Side-chain swaps in a minibinder designed against a UPF0235 protein

The target was UPF0235 protein US89_C0017G0020 from unclassified Candidatus Peregrinibacteria, possibly a single domain of it.

Target sequence: MQNLIKGVNYLNVKIHPIAQKSEIKGEMADGTIKIDIAAIPQQGRANKELINFLSKEFKIPTQNISIEQGFTSSRKIVRIVT

Starting binder sequence: QIDQRVLEIAEEWANFTMDMPEEDTGNPNVDRIQDFVREMFRRLREGGLGGEIEEEERELERVKNDPRRLLRFLKRFLRRLLRILRRALQ

Predicted starting complex, target first:
Amino acid sequence: MQNLIKGVNYLNVKIHPIAQKSEIKGEMADGTIKIDIAAIPQQGRANKELINFLSKEFKIPTQNISIEQGFTSSRKIVRIVT
Amino acid sequence: QIDQRVLEIAEEWANFTMDMPEEDTGNPNVDRIQDFVREMFRRLREGGLGGEIEEEERELERVKNDPRRLLRFLKRFLRRLLRILRRALQ
């Protein structure tokens, strides 16, 4: 269960691309959320799928979700505005 | 065949995959991994570098249906692929 507040939220995520389906896999000890992403890590596809996945999970428009740090890394900080 | 774009693609794959655990975490899409690897094999052969990957071609056939072994193979292959591409493009 993700606990978002109204306003701006920052999530630490670690993505595993090339999955068969996008899904939350768990939480690391430091609070980082592990997420499988059903996209190859090429030409921004994994990042795009991450944003779409989080949009569906939190029922928030994709325009309110952005990757704040780690655009080219499996470890990212995602900004979500509710 | 072998150019800067191919190197960039290999670097993107490496940036996202090298720290993935090789153990049973997640359910990797085996077909997409194989497609990528076979495409890199093709480009290396067309670029005259087929001799660099003969063992990797054999190993892929041994591990292709075991997701954990395939992911381990992919990480090793990406390291070698980057060395080959960087050398070829310098």

All structures and changes in binding described here were predicted by computation, and none was measured experimentally.

Step 1, N15L, was predicted to weaken binding relative to the starting design, which remained the incumbent. In the binder's first helix, asparagine and leucine alike only grazed target T72 and S74. The added hydrophobic surface found no new partner, but the contacts did not explain the loss.

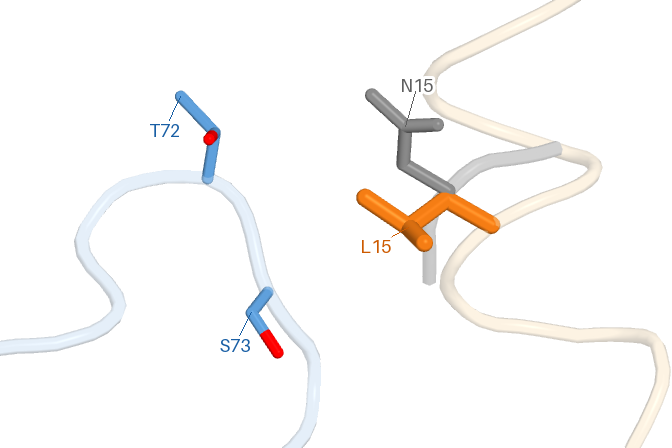
The N15L swap near target T72 and S73, with the old side chain in gray, the new one in orange and target residues in blue. Throughout, dashed lines are the polar contacts of just the one model drawn; the text goes by what most predictions agree on, which may be fewer bonds.

Step 2, R32F, gave a predicted gain and became the incumbent. In the binder's second helix, arginine had rested against target I40, whereas phenylalanine also reached I18, A38 and A39. Nearby, binder M20 took up contact with target I18 as binder N29 gave up its side-chain contact there. This patch of isoleucines and alanines probably suited a nonpolar side chain better than a charged one.

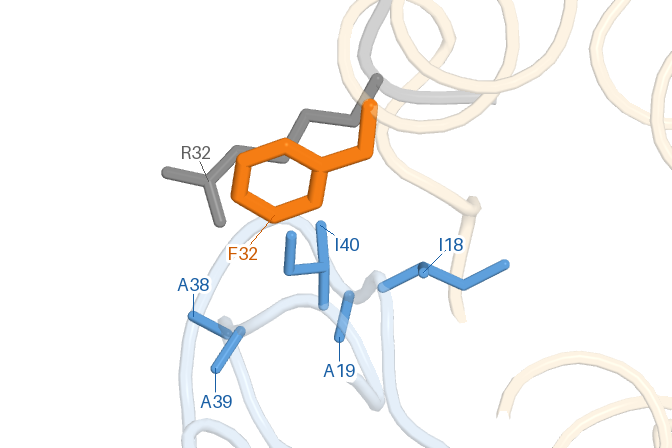
R32F beside target I18, A38, A39 and I40.

In step 3, D19K left the binder far less likely to bind, by the model, and was dropped. The aspartate, in the loop after the first helix, had formed a salt bridge with target K14 and a hydrogen bond to S74. Lysine made no lasting contact, the binder shifted, and its F16 came away from target T72 and S73. Replacing an attractive charge pair with two positive charges was the likely cause.

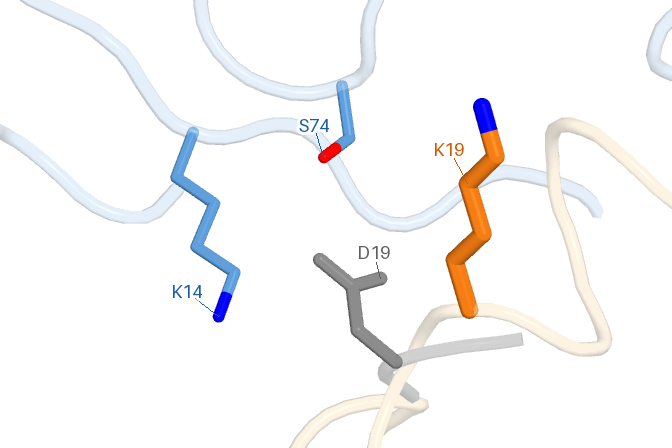
D19K with target K14 and S74.

Step 4, T17W, produced a large predicted loss and was discarded. Threonine in the first helix had only brushed target P17 and I18, and tryptophan pressed against both. However, binder D19 lost its salt bridge to target K14, and binder M20 and P21 lost contact with target I18 and H16, respectively. The bulky ring appeared to gain its contacts at the expense of the adjoining binder loop.

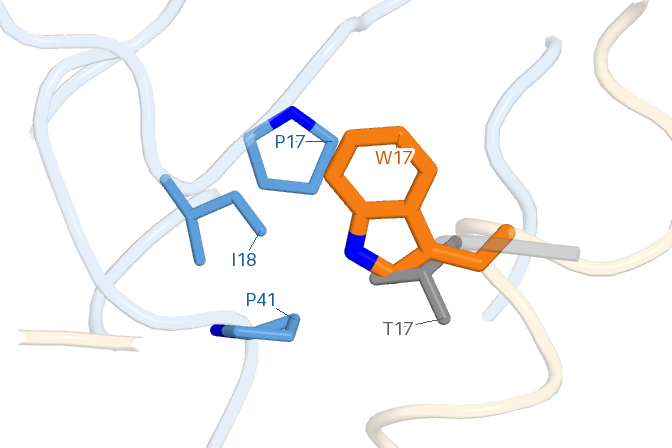
T17W next to target P17, I18 and P41.

Step 5, I33R, was predicted to weaken binding greatly, so the incumbent stood. The isoleucine, in the second helix, had lain against target I18. With arginine, the model could not place the binder reliably, and no new contacts could be assigned. A long, charged side chain was presumably a poor replacement at this hydrophobic contact.

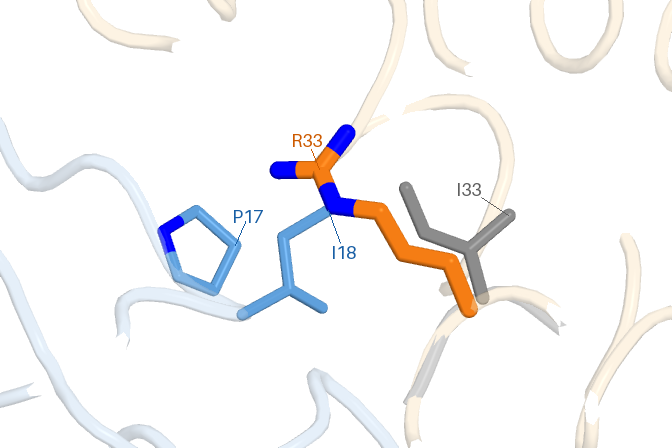
I33R near target P17 and I18, with the variant laid onto the earlier design's pose.

Step 6, R5E/P28L, was predicted to strengthen binding, and both swaps were carried forward. Early in the first helix, arginine had had no regular partner, and glutamate just reached target Q43. In the binder loop, proline had skimmed target I18 and Q20, whereas leucine settled against I18 and made a backbone hydrogen bond to Q20. Binder G26 also gained a hydrogen bond to target Q20, and binder N27 gained bonds to the backbone of Q20 and K21. Removing proline frees a backbone amide and may have let the loop fit more closely, although neither swap was tested alone.

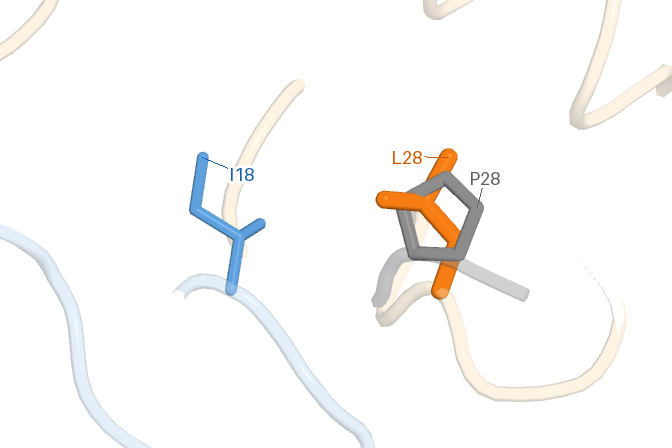
The P28L swap from R5E/P28L, beside target I18.

Step 7, E5Q/F32I, left predicted binding about the same and was not adopted. Glutamine lost the faint contact with target Q43, while isoleucine held on to target I18 and I40 but not A39. Unless the two swaps offset each other, binder position 32 did not require an aromatic ring.

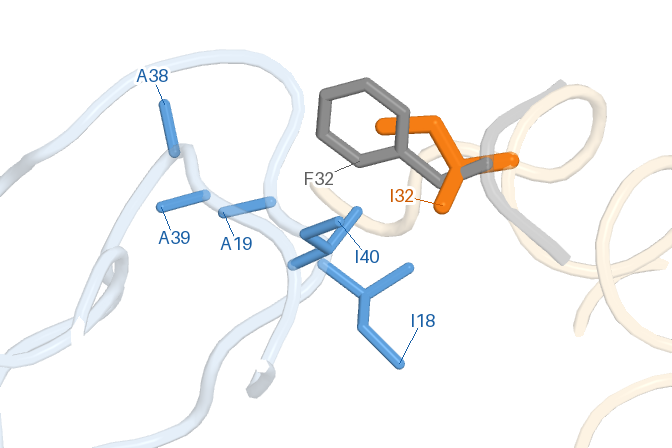
The F32I swap from E5Q/F32I, with target I18, A39 and I40.

For step 8, E12D, the model indicated no appreciable change, and the incumbent was retained. In this comparison the glutamate, in the first helix, lay only loosely against target P41, Q42 and Q43. The shorter aspartate contacted Q42 and hydrogen-bonded to the Q43 backbone, but these closer contacts brought no evident advantage.

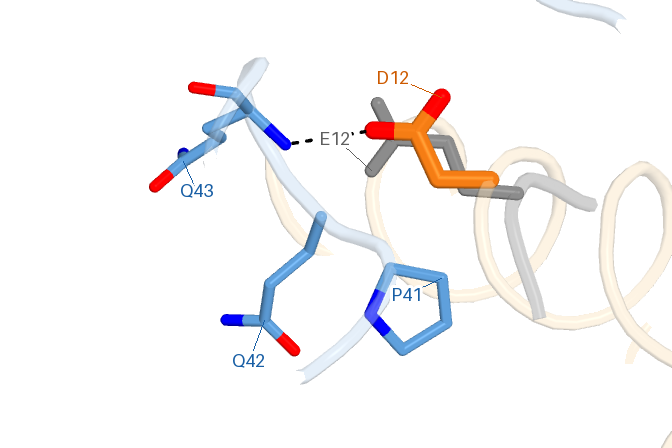
E12D alongside target P41, Q42 and Q43.

Step 9, E12P, was also neutral for predicted binding and was set aside. Proline kept only a glancing contact with target P41, losing those with Q42 and Q43. Although it removed the charge and tends to strain helices, it was tolerated, suggesting that an acid was not essential here.

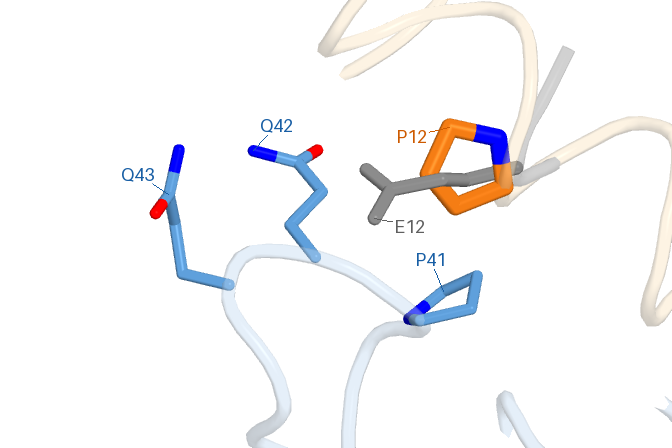
E12P facing target P41, Q42 and Q43.

Step 10, E5D, made the binder about as likely to bind as the incumbent, by the model, and was not kept. Shortening the acid removed its marginal contact with target Q43, which apparently contributed little.

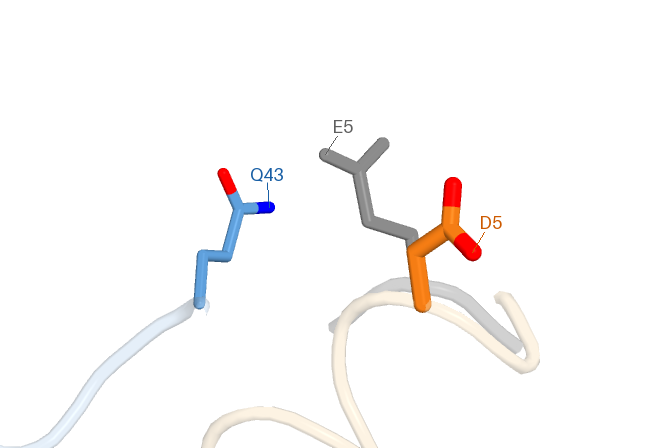
E5D near target Q43.

In step 11, F36L brought neither a predicted gain nor a loss, and phenylalanine stayed. Both side chains, projecting from the second helix, made only passing contact with target Q42. The position seemed too peripheral for the choice between ring and branched chain to matter.

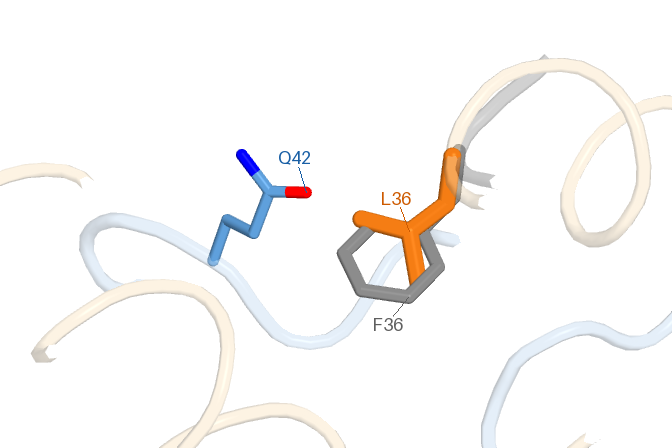
F36L near target Q42.

Step 12, F16Q, yielded a predicted gain and replaced the incumbent. Phenylalanine in the first helix had contacted target I15, P17, P41, T72, S73 and S74. Glutamine kept only P41, T72 and S73, while binder M20 gained contact with target P17. A slimmer, polar side chain may have suited the hydroxyl-bearing target loop and left the binder more room to settle, although no new hydrogen bond was seen.

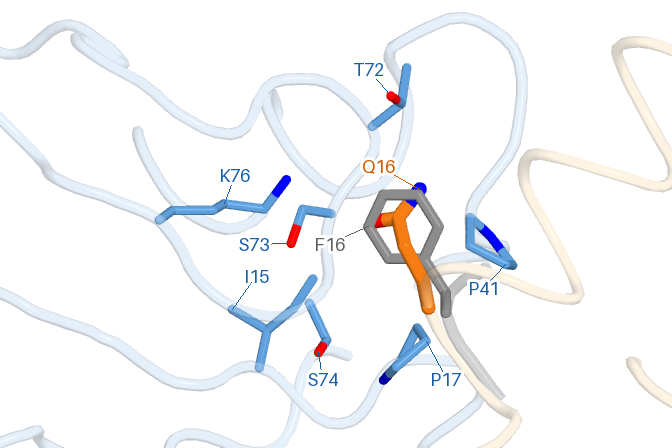
F16Q among target I15, P17, P41, T72, S73 and S74.

Step 13, N29R/F32A, had little net effect on predicted binding and was not carried forward. In the binder loop, arginine preserved the asparagine's backbone hydrogen bond with target I18 and its contacts with A19 and Q20, and added side-chain contact with I18. Alanine at position 32 scarcely reached target I18 and I40, and binder D19 traded its salt bridge with target K14 for a backbone hydrogen bond. Arginine may have compensated for the missing ring, or the ring may have been dispensable; the paired swaps could not distinguish these readings.

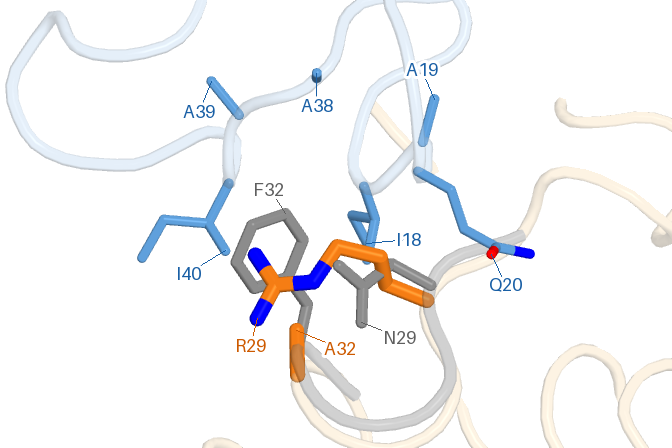
N29R/F32A with target I18, A19, Q20, A39 and I40.

Step 14, Q16W, was predicted to weaken binding and was rejected. Glutamine had touched target P41, T72 and S73, whereas tryptophan spread across I15, P17, P41, A46, N47 and K76 and hydrogen-bonded to the T72 backbone. Both aromatic residues tried here thus made wider contact than glutamine yet fared worse, suggesting that the site accommodated bulk poorly.

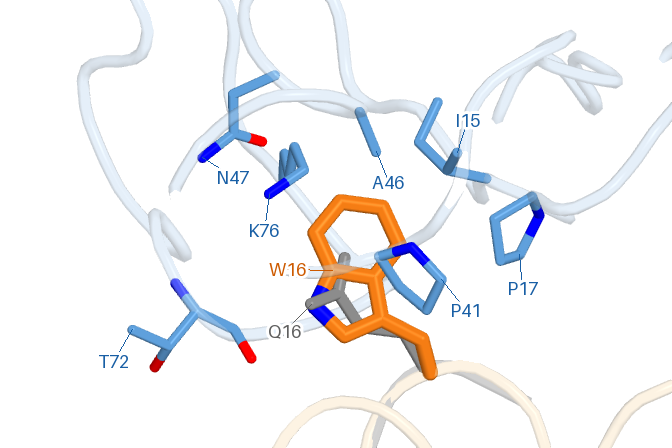
Q16W amid target I15, P17, P41, A46, N47, T72 and K76.

With step 15, L28I, predicted binding was essentially unchanged, and leucine was retained. Isoleucine lost the side-chain contact with target I18 but kept the backbone hydrogen bond to Q20. The backbone at this binder loop position therefore seemed more important than the exact shape of the side chain.

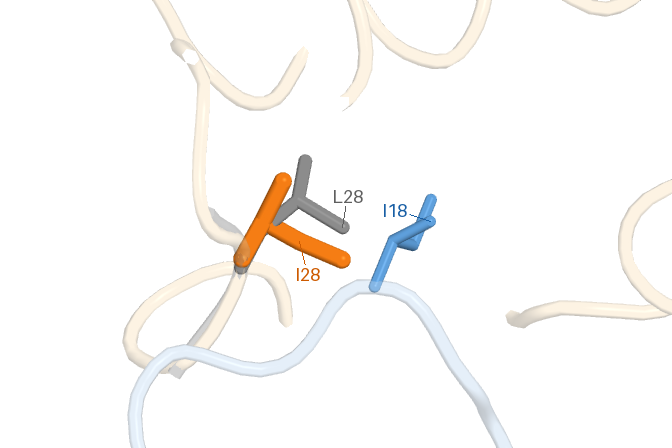
L28I beside target I18.

Step 16, W13F, made the binder less likely to bind, by the model, and the incumbent stood. Tryptophan in the first helix had spanned target I18, I40 and P41 and hydrogen-bonded to Q42. Phenylalanine, which is smaller and lacks the ring NH, retained only P41. Both the reach and the hydrogen bond of the indole probably mattered.

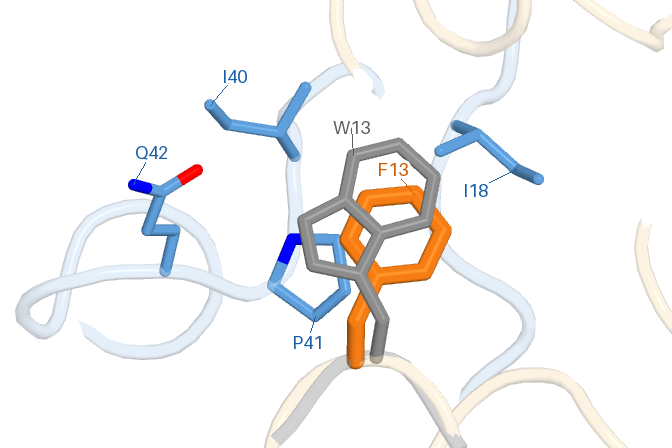
W13F with target I18, I40, P41 and Q42.

Step 17, Q16F/F32M, resulted in a predicted loss and was discarded. Phenylalanine at position 16 regained its broad contact, including target I15, P17 and S74, while binder M20 came away from target P17 and I18. Methionine at position 32 met the same target residues as the ring had, I18, A39 and I40. Because Q16F reversed the favorable swap of step 12, it was the likelier cause, though a contribution from F32M could not be excluded.

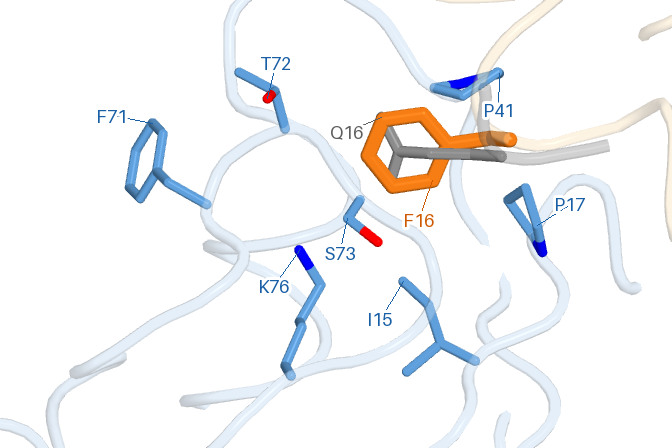
The Q16F swap from Q16F/F32M, among target I15, P17, P41, T72 and S73.

Step 18, E12R, was predicted to weaken binding sharply and was dropped. In the incumbent, glutamate contacted target Q42 and hydrogen-bonded to the Q43 backbone; arginine lay against P41 and T72 instead. Since proline had been tolerated without that bond, the length or positive charge of arginine was a more plausible cause than the lost bond alone.

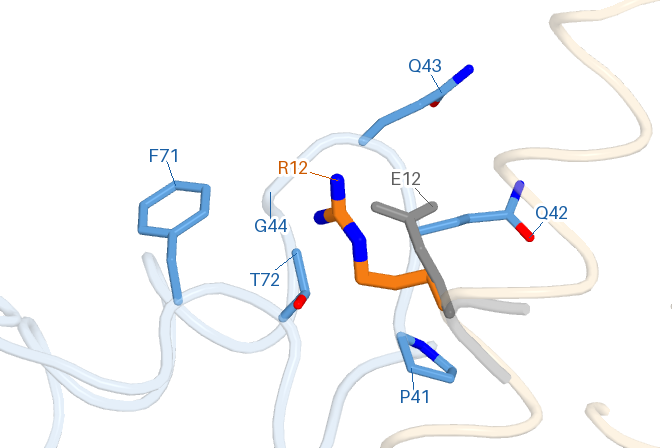
E12R near target P41, Q42, Q43 and T72.

Step 19, M20Q, left predicted binding roughly level and was not adopted. Methionine in the binder loop had lain along target H16, P17 and I18. Glutamine kept the H16 contact and hydrogen-bonded to the P17 backbone, a polar interaction that may have balanced the lost hydrophobic contact.

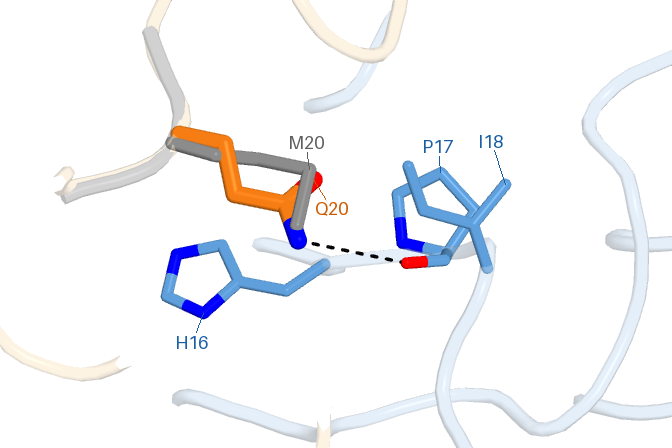
M20Q alongside target H16, P17 and I18.

The best design overall was the incumbent from step 12, carrying R5E/F16Q/P28L/R32F. By the model, it was far more likely to bind than the starting design, and its interface was predicted with confidence.

Final binder sequence: QIDQEVLEIAEEWANQTMDMPEEDTGNLNVDFIQDFVREMFRRLREGGLGGEIEEEERELERVKNDPRRLLRFLKRFLRRLLRILRRALQ

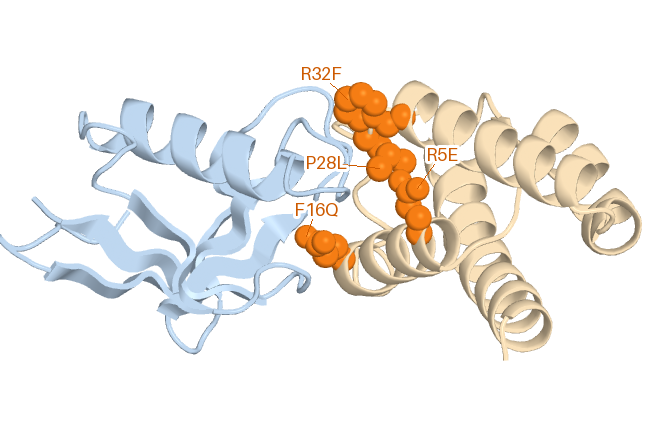
The whole final complex, with the target in pale blue, the binder in pale orange and side chains that differ from the start as orange spheres.

Taken together, the predictions favored nonpolar cover for target I18 and I40: tryptophan at binder position 13, which also hydrogen-bonded to target Q42, isoleucine at 33, and a hydrophobic residue such as phenylalanine at 32, where no particular size was shown to be necessary. They also favored aspartate at binder position 19, opposite target K14, and glutamine over aromatic residues at 16, beside target P41, T72 and S73. Binder residues 26 to 29 held target I18, Q20 and K21 largely through backbone hydrogen bonds, with leucine or isoleucine serving at 28. Binder positions 5, 20 and 36 tolerated the alternatives tried, as did 12 apart from arginine. The predictions argued against arginine at 12, 32 or 33, lysine at 19, leucine at 15, a smaller ring at 13, and tryptophan at 16 or 17, where wider contact with the target came with weaker predicted binding.